Biochemist: The target is a YigZ family protein from a Clostridiales bacterium, possibly just one domain: MEFAKTNEIVEKKSKFLGFLLECEDEETIKKALECLKKEHKKANHICWAGRMKSPFFEKAVDDGEPSGTAGRPILGVMQKKDKQNACIFVVRYFGGIKLGAGGLVRAYAKVAADLLQ

The starting design is an 83-residue minibinder: MDKEIREIIELLFDLAEDLMEILEKNERAFELLDNLLKIFESIIKAYPKDDDEDKEFIDVVDIIFDFFRAQLEEAKREYRKRR

In silico complex, binder last:
């Protein structure tokens, strides 16, 4: 699977790995997610958001994080940057220190923003 | 962006989280959090966006603000159900 850009941030010892996929259909998103699940079997969460213009598609997935703390922050960054026809995945490895809901929102938004620089 | 201003904004996020944790126990926290979010909104509107680094920081701040606003509205609905 070929991603346009990847990055990594660390917050409270949790590692957040970002993956930017440029795509125009949901099948490509599904293939990328399966690829990441195989490569990151020990990840605690693989969260993501996707936006496509034609046909219209917007989706945000928290994958076990508290509701609204992961996928929506990622989607929000994509919307503010007017990024279309793309999906951002964030793979998280828990580092032993809880971030709280606000900390999670900040971490996921930061990963996405750095990817779209 | 000035390093000290960014640190102050980070402290305001921590305060917002603390207020969110007590909303179920203290209805006065609703007013305090609402006032805090108005301060966030003012910072977002007034902060210079002349370079890409400032714009990116404010974009992230705005997303965090939207999250707390949504949580506050949800908490208000749940509180009204319990009364």
């Amino acid at each position: 699977m070929e991603f346009a850009k990847t990055n990594e941030i660390v917050e409270k010892k949790s590692k957040f790995l970002g993956f930017l996929l440029e795509c125009e259909d949901e099948e490509t998103i599904k293939k990328a997610l399966e690829c990441l699940k195989k490569e990151h079997k020990k990840a605690n969460h693989i969260c993501w958001a996707g936006r496509m213009k034609s046909p219209f598609f917007e989706k945000a997935v928290d994958d076990g994080e508290p509701s609204g703390t992961a996928g929506r922050p990622i989607l929000g960054v994509m919307q503010k940057k007017d990024k279309q026809n793309a999906c951002i995945f964030v793979v998280r490895y828990f580092g032993g220190i809880k971030l709280g809901a606000g900390g999670l929102v900040r971490a996921y938004a930061k990963v996405a923003a750095d990817l779209l620089q | 962006m000035d390093k000290e201003i960014r640190e102050i904004i980070e402290l305001l996020f921590d305060l917002a989280e603390d207020l969110m944790e007590i909303l179920e126990k203290n209805e006065r926290a609703f007013e305090l959090l609402d006032n805090l979010l108005k301060i966030f909104e003012s910072i977002i509107k007034a902060y210079p966006k002349d370079d890409d680094e400032d714009k990116e920081f404010i974009d992230v701040v705005d997303i965090i603000f939207d999250f707390f606003r949504a949580q506050l509205e949800e908490a208000k609905r749940e509180y009204r159900k319990r009364r």

Structural biologist: Every structure and binding outcome here is computed rather than measured.

Biochemist: For the first step, true or false: E10R would impair predicted recognition of the target?

Structural biologist: False; predicted recognition stays about steady. Binder Glu10, in helix 1, forms a salt bridge with target Arg106, while arginine finds no lasting partner. That bridge seems dispensable, but the mutation isn't kept.

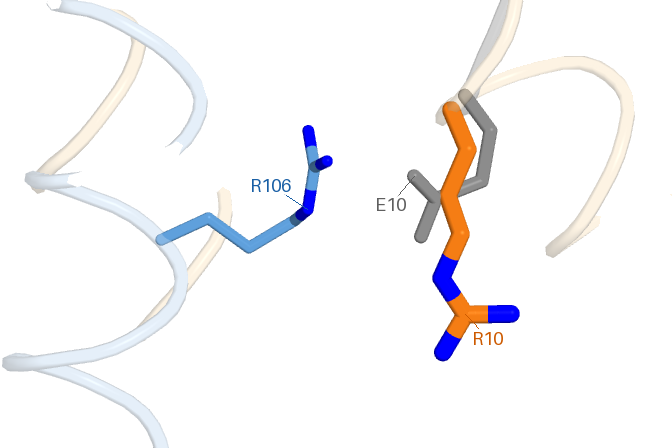
E10R beside target Arg106, with the old side chain gray, the new one orange and target residues blue. Dashes in these pictures mark polar contacts in a single prediction; some don't hold up in repeat predictions, and the text doesn't count them.

Biochemist: Is the binder predicted to attach better after I64W/F67K?

Structural biologist: No, far less well in the prediction, which cannot place it reliably. In binder helix 3, Ile64 touched target Val105 and Arg106, and Phe67 covered Gly68, Thr69, Ala101 and Val105. Bulk or charge may disrupt this largely nonpolar patch.

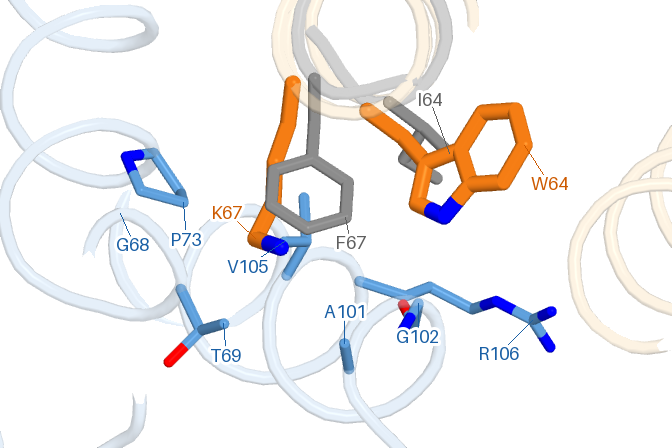
I64W/F67K laid onto the earlier pose, near target Thr69, Ala101, Val105 and Arg106.

Biochemist: Which way does computed affinity move with E17R/I63A?

Structural biologist: Sharply downward in the prediction, with no dependable binding position. Binder Glu17, in helix 1, hydrogen-bonded to the backbone of target Ala101 and Gly102. Binder Ile63 nestled among target Pro73, Gly76, Val77, Lys80 and Ala109, a space alanine probably underfills. Either mutation could be responsible.

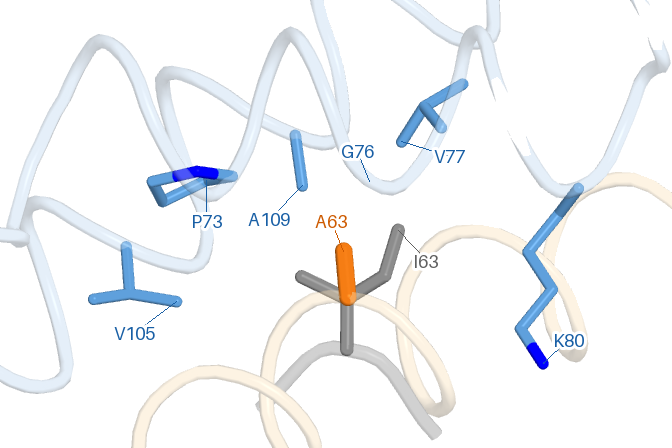
I63A with target Pro73, Gly76, Val77, Lys80 and Ala109.

Biochemist: How does E10Y/I64L affect the bound state?

Structural biologist: The modelled bound state is stabilised, and this becomes the working design. Tyr10 lies against target Arg106, replacing the salt bridge. Leu64 keeps target Val105 and Arg106 and adds Gly102, while binder Val60 also reaches Arg106. Closer packing may explain the gain, though neither mutation can take sole credit.

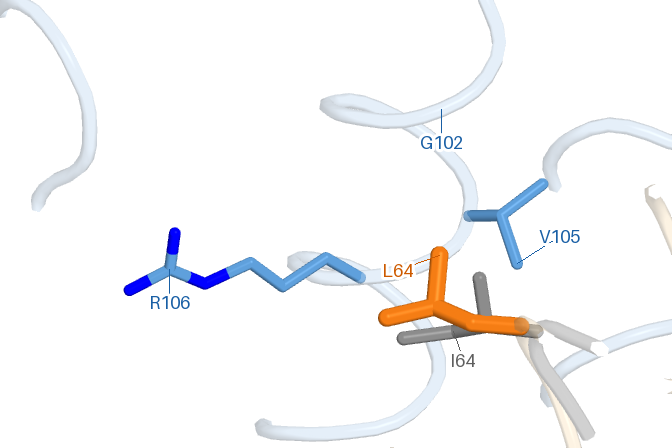
I64L with target Gly102, Val105 and Arg106.

Biochemist: Is I63R/L64I better, worse or the same as the working design?

Structural biologist: Predicted to be far worse, with no trustworthy placement. Restoring Ile64 undoes part of the previous step, but the starting design accommodated it. I suspect Arg63, which brings a long, charged chain to a greasy site beside target Lys80.

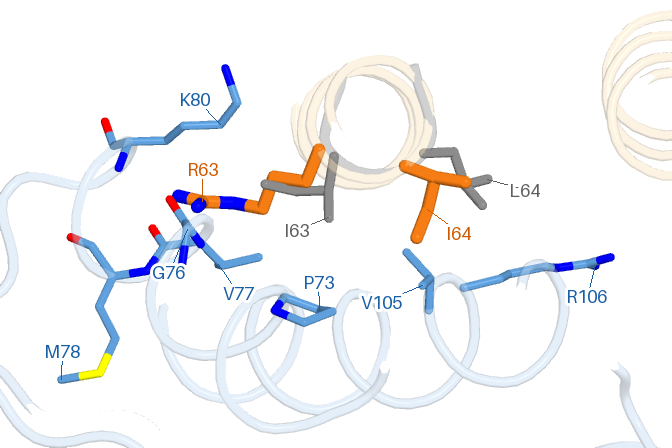
I63R/L64I laid onto the earlier pose, near target Pro73, Val77, Lys80, Val105 and Arg106.

Biochemist: Is E17D/L64F expected to bind less well?

Structural biologist: Yes, weaker binding is expected. Asp17 retains the backbone hydrogen bonds and a contact with target Gly100. Phe64 loses target Val105, and binder Val60 loses Lys110, although binder Phe13 gains Arg106. The ring may fit poorly, but the shorter acid could also contribute.

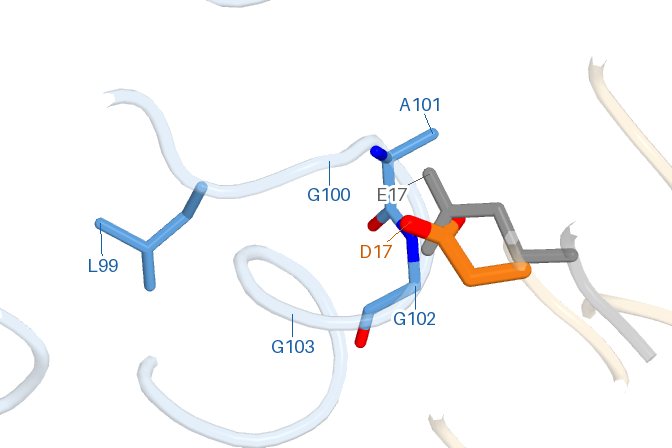
E17D with target Gly100, Ala101 and Gly102.

Biochemist: True or false: E17R alone would impair predicted recognition?

Structural biologist: True, predicted recognition is impaired. Arg17 loses the hold on target Gly100, Ala101 and Gly102. That stretch begins a helix, where exposed backbone NH groups typically welcome a carboxylate. Arginine's side chain cannot accept their hydrogen bonds.

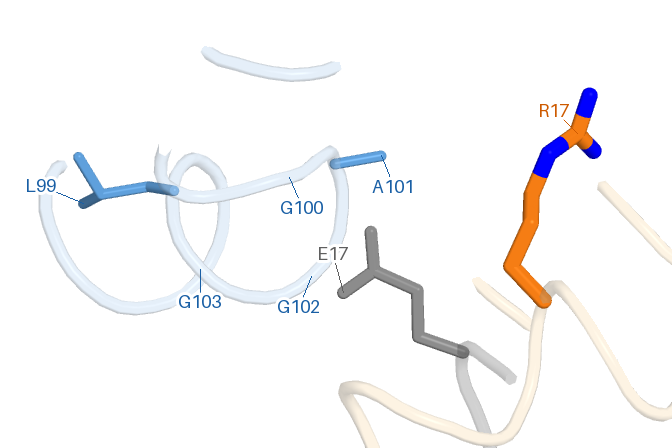
E17R with target Gly100, Ala101 and Gly102.

Biochemist: Does E17V/L64D make the modelled binder attach better?

Structural biologist: No, it is predicted to attach less well. Val17 touches target Gly102 without hydrogen bonding. Asp64 trades its packing for a salt bridge to target Arg106, which binder Asp14 also engages, and binder Phe68 leaves Gly102. The new charge pairs apparently cannot cover those losses.

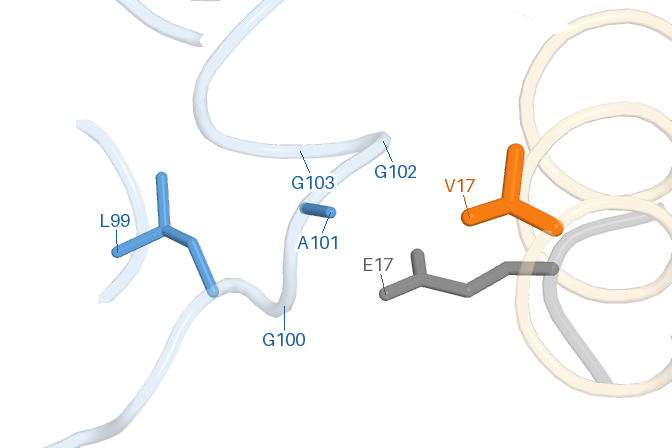
E17V with target Gly100, Ala101 and Gly102.

Biochemist: Where does predicted affinity go with E17M/D62L?

Structural biologist: Computed affinity falls steeply. Met17 makes no lasting contact, and Leu62, in helix 3, only grazes target Lys80, aspartate's former salt-bridge partner. Binder Val60 and Phe68 lose target Arg106 and Gly102 respectively, though binder Asp14 gains Arg106. Removing polar anchors at two sites may loosen the whole interface.

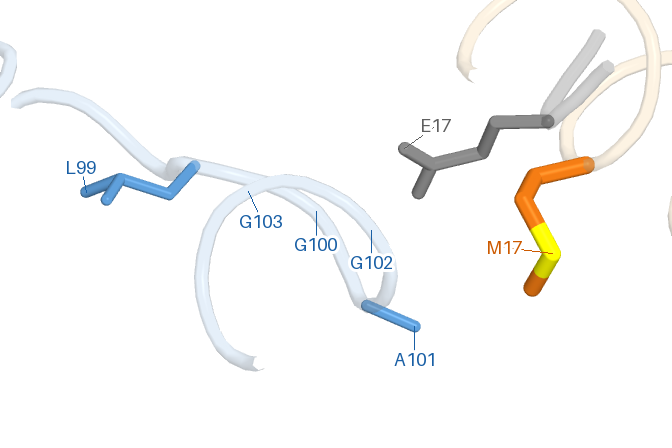
E17M with target Gly100, Ala101 and Gly102.

Biochemist: What does E7S do to the bound state?

Structural biologist: The modelled bound state is essentially unaltered. Neither glutamate nor serine at this helix 1 position holds the target, so Glu7 stays.

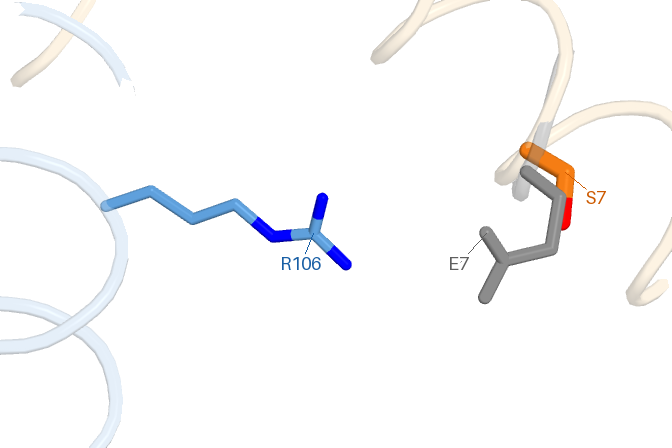
E7S with target Arg106.

Biochemist: Is D52A better, worse or the same?

Structural biologist: About the same, by prediction. Binder Asp52, in helix 3, has no stable target contact to lose, and alanine adds none. The working design stands.

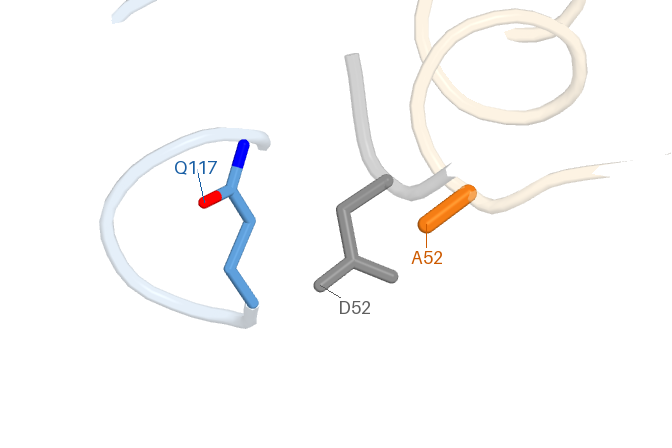
D52A with target Gln117.

Biochemist: Is weaker binding predicted for E17R/F68G?

Structural biologist: Yes, weaker binding is predicted. Arg17 merely brushes target Ala101 and Gly102. Removing the binder's Phe68 ring from helix 3 ends its contact with Gly102, and binder Leu64 loses that residue too. Since E17R is already unfavorable alone, glycine's share is unclear.

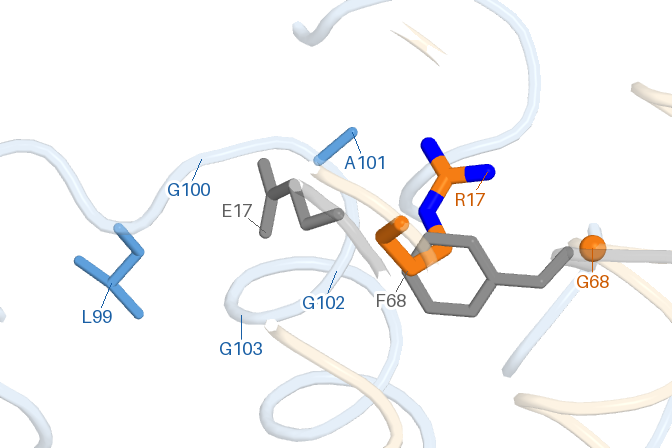
E17R/F68G with target Gly100, Ala101 and Gly102.

Biochemist: True or false: E56D would impair predicted recognition?

Structural biologist: False; predicted recognition improves, and the mutation joins the working design. Binder Glu56, in helix 3, sat near the like-charged target Asp114. Aspartate keeps the contact with target Ala113 and the hydrogen bond to Gln117, escapes Asp114 and bridges to Lys81. Binder Asp14 also pairs with target Arg106. The shorter side chain probably positions its charge better.

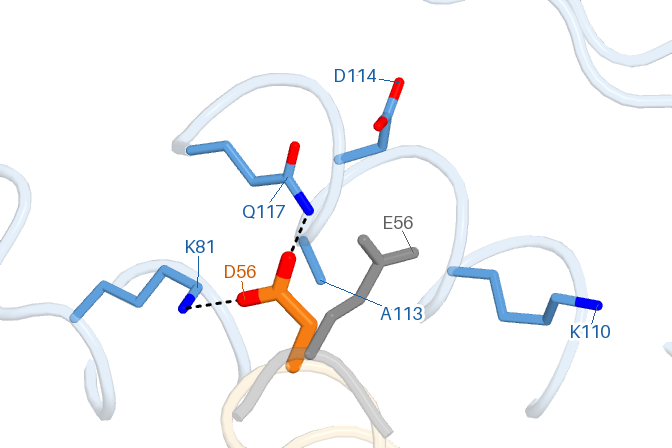
E56D with target Lys81, Ala113, Asp114 and Gln117.

Biochemist: After I63V, is the binder expected to attach better?

Structural biologist: No, about as before in the model. Valine reaches the same target residues as isoleucine, so this site seems to tolerate one carbon fewer. The salt bridge to target Lys80 passes from binder Asp62 to Asp66. Ile63 stays.

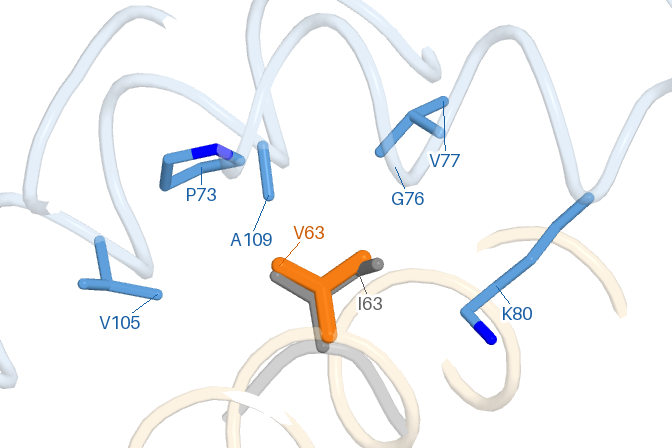
I63V with target Pro73, Gly76, Val77, Lys80 and Ala109.

Biochemist: Which direction does computed affinity take with Y10F/F67Q?

Structural biologist: Far downward, the prediction says. Phe10 still rests against target Arg106, but Gln67 loses target Thr69 and Ala101, keeping only Val105. Binder Val60 and Phe68 also slip from target Lys110 and Gly102 respectively. The contacts point toward position 67, without isolating it.

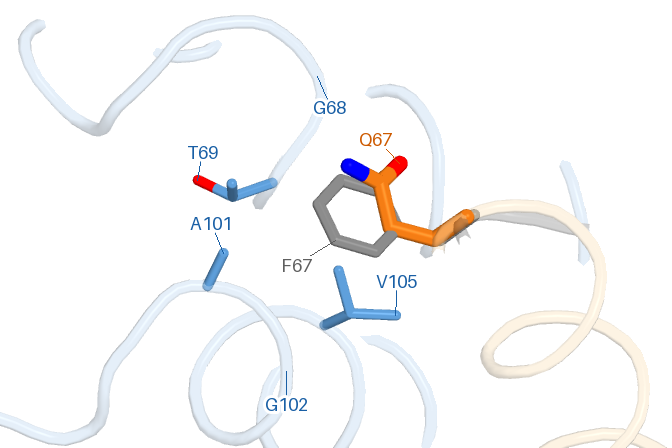
F67Q with target Thr69, Ala101 and Val105.

Biochemist: How would you characterise the effect of Q71L/R83Q on the bound state?

Structural biologist: It is predicted to be stabilised, so both mutations enter the working design. Neither binder position 71, in helix 3, nor 83, at the chain's end, holds the target before or after. The contacts don't explain this gain.

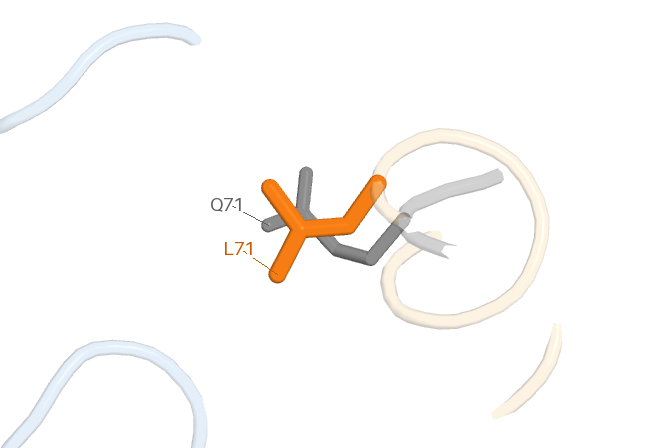
Q71L, with no target residue near enough to draw.

Biochemist: Is R28K better, worse or the same?

Structural biologist: Much the same, as computed. This swap in binder helix 2 preserves the charge, and neither residue engages the target. Arg28 stays.

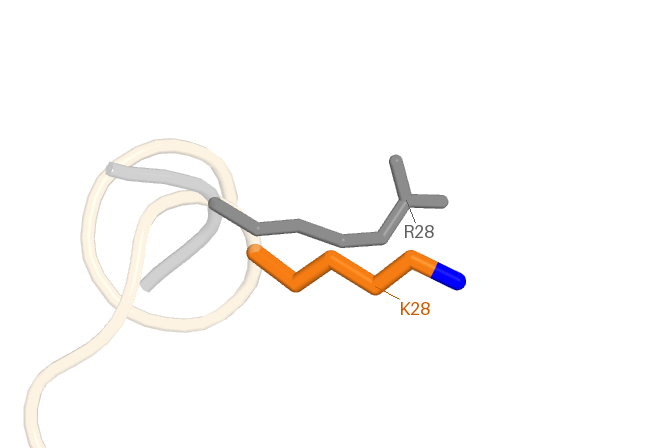
R28K, with no target residue near enough to draw.

Biochemist: Is the variant with F67Q alone predicted to bind less well?

Structural biologist: Yes, far weaker binding is predicted. Glutamine keeps target Val105 but gives up Gly68, Thr69 and Ala101, and binder Phe68 loses Gly102. A flexible amide probably cannot cover this surface as a flat ring does. This mutation could by itself account for the drop with Y10F/F67Q.

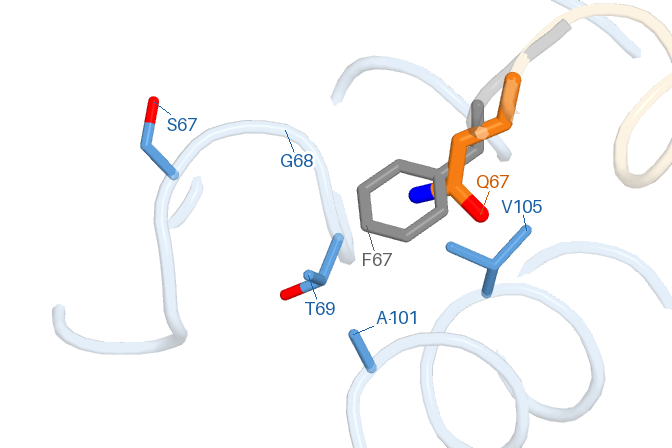
F67Q with target Gly68, Thr69, Ala101 and Val105.

Biochemist: Which design is best overall?

Structural biologist: The one carrying E10Y/E56D/I64L/Q71L/R83Q, with a confidently modelled interface and far better predicted binding than the start: MDKEIREIIYLLFDLAEDLMEILEKNERAFELLDNLLKIFESIIKAYPKDDDEDKDFIDVVDILFDFFRALLEEAKREYRKRQ

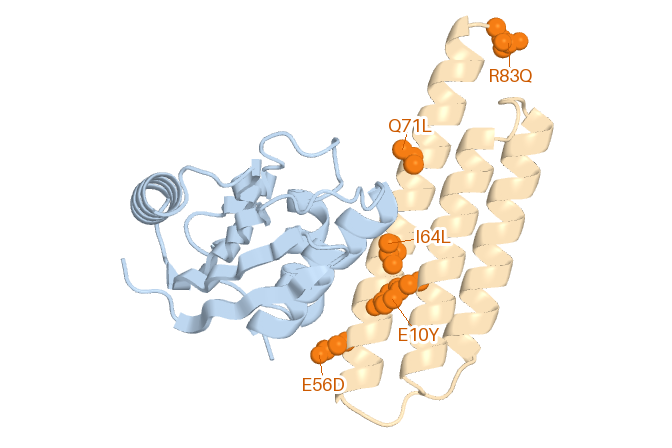
The final complex, with the target pale blue, the binder pale orange and side chains that differ from the start as orange spheres.

Biochemist: What does this target want from a binder?

Structural biologist: The predictions favor a nonpolar face on binder helix 3. That means phenylalanine at 67 over target Thr69, Ala101 and Val105, and isoleucine or valine at 63 against Pro73, Gly76 and Val77. Binder Val60, Leu64 and Phe68 extend that face along the target helix from Gly102 to Lys110, with Tyr10 from helix 1 against Arg106. Tyr10 and Leu64 are supported only as a pair.

Around this core, the predictions favor well-placed acids: binder Glu17 at the backbone of target Ala101 and Gly102, and binder Asp56 between target Lys81 and Gln117, clear of Asp114. Binder Asp59 and Asp62 pair with target Lys81 and Lys80 respectively, though their individual value is unresolved.

They disfavor glutamine at binder position 67 and arginine at 17. On the weaker evidence of paired mutations, they also argue against nonpolar residues at 17, alanine or arginine at 63, aromatics or aspartate at 64, lysine at 67, and trading packing for extra salt bridges to target Arg106.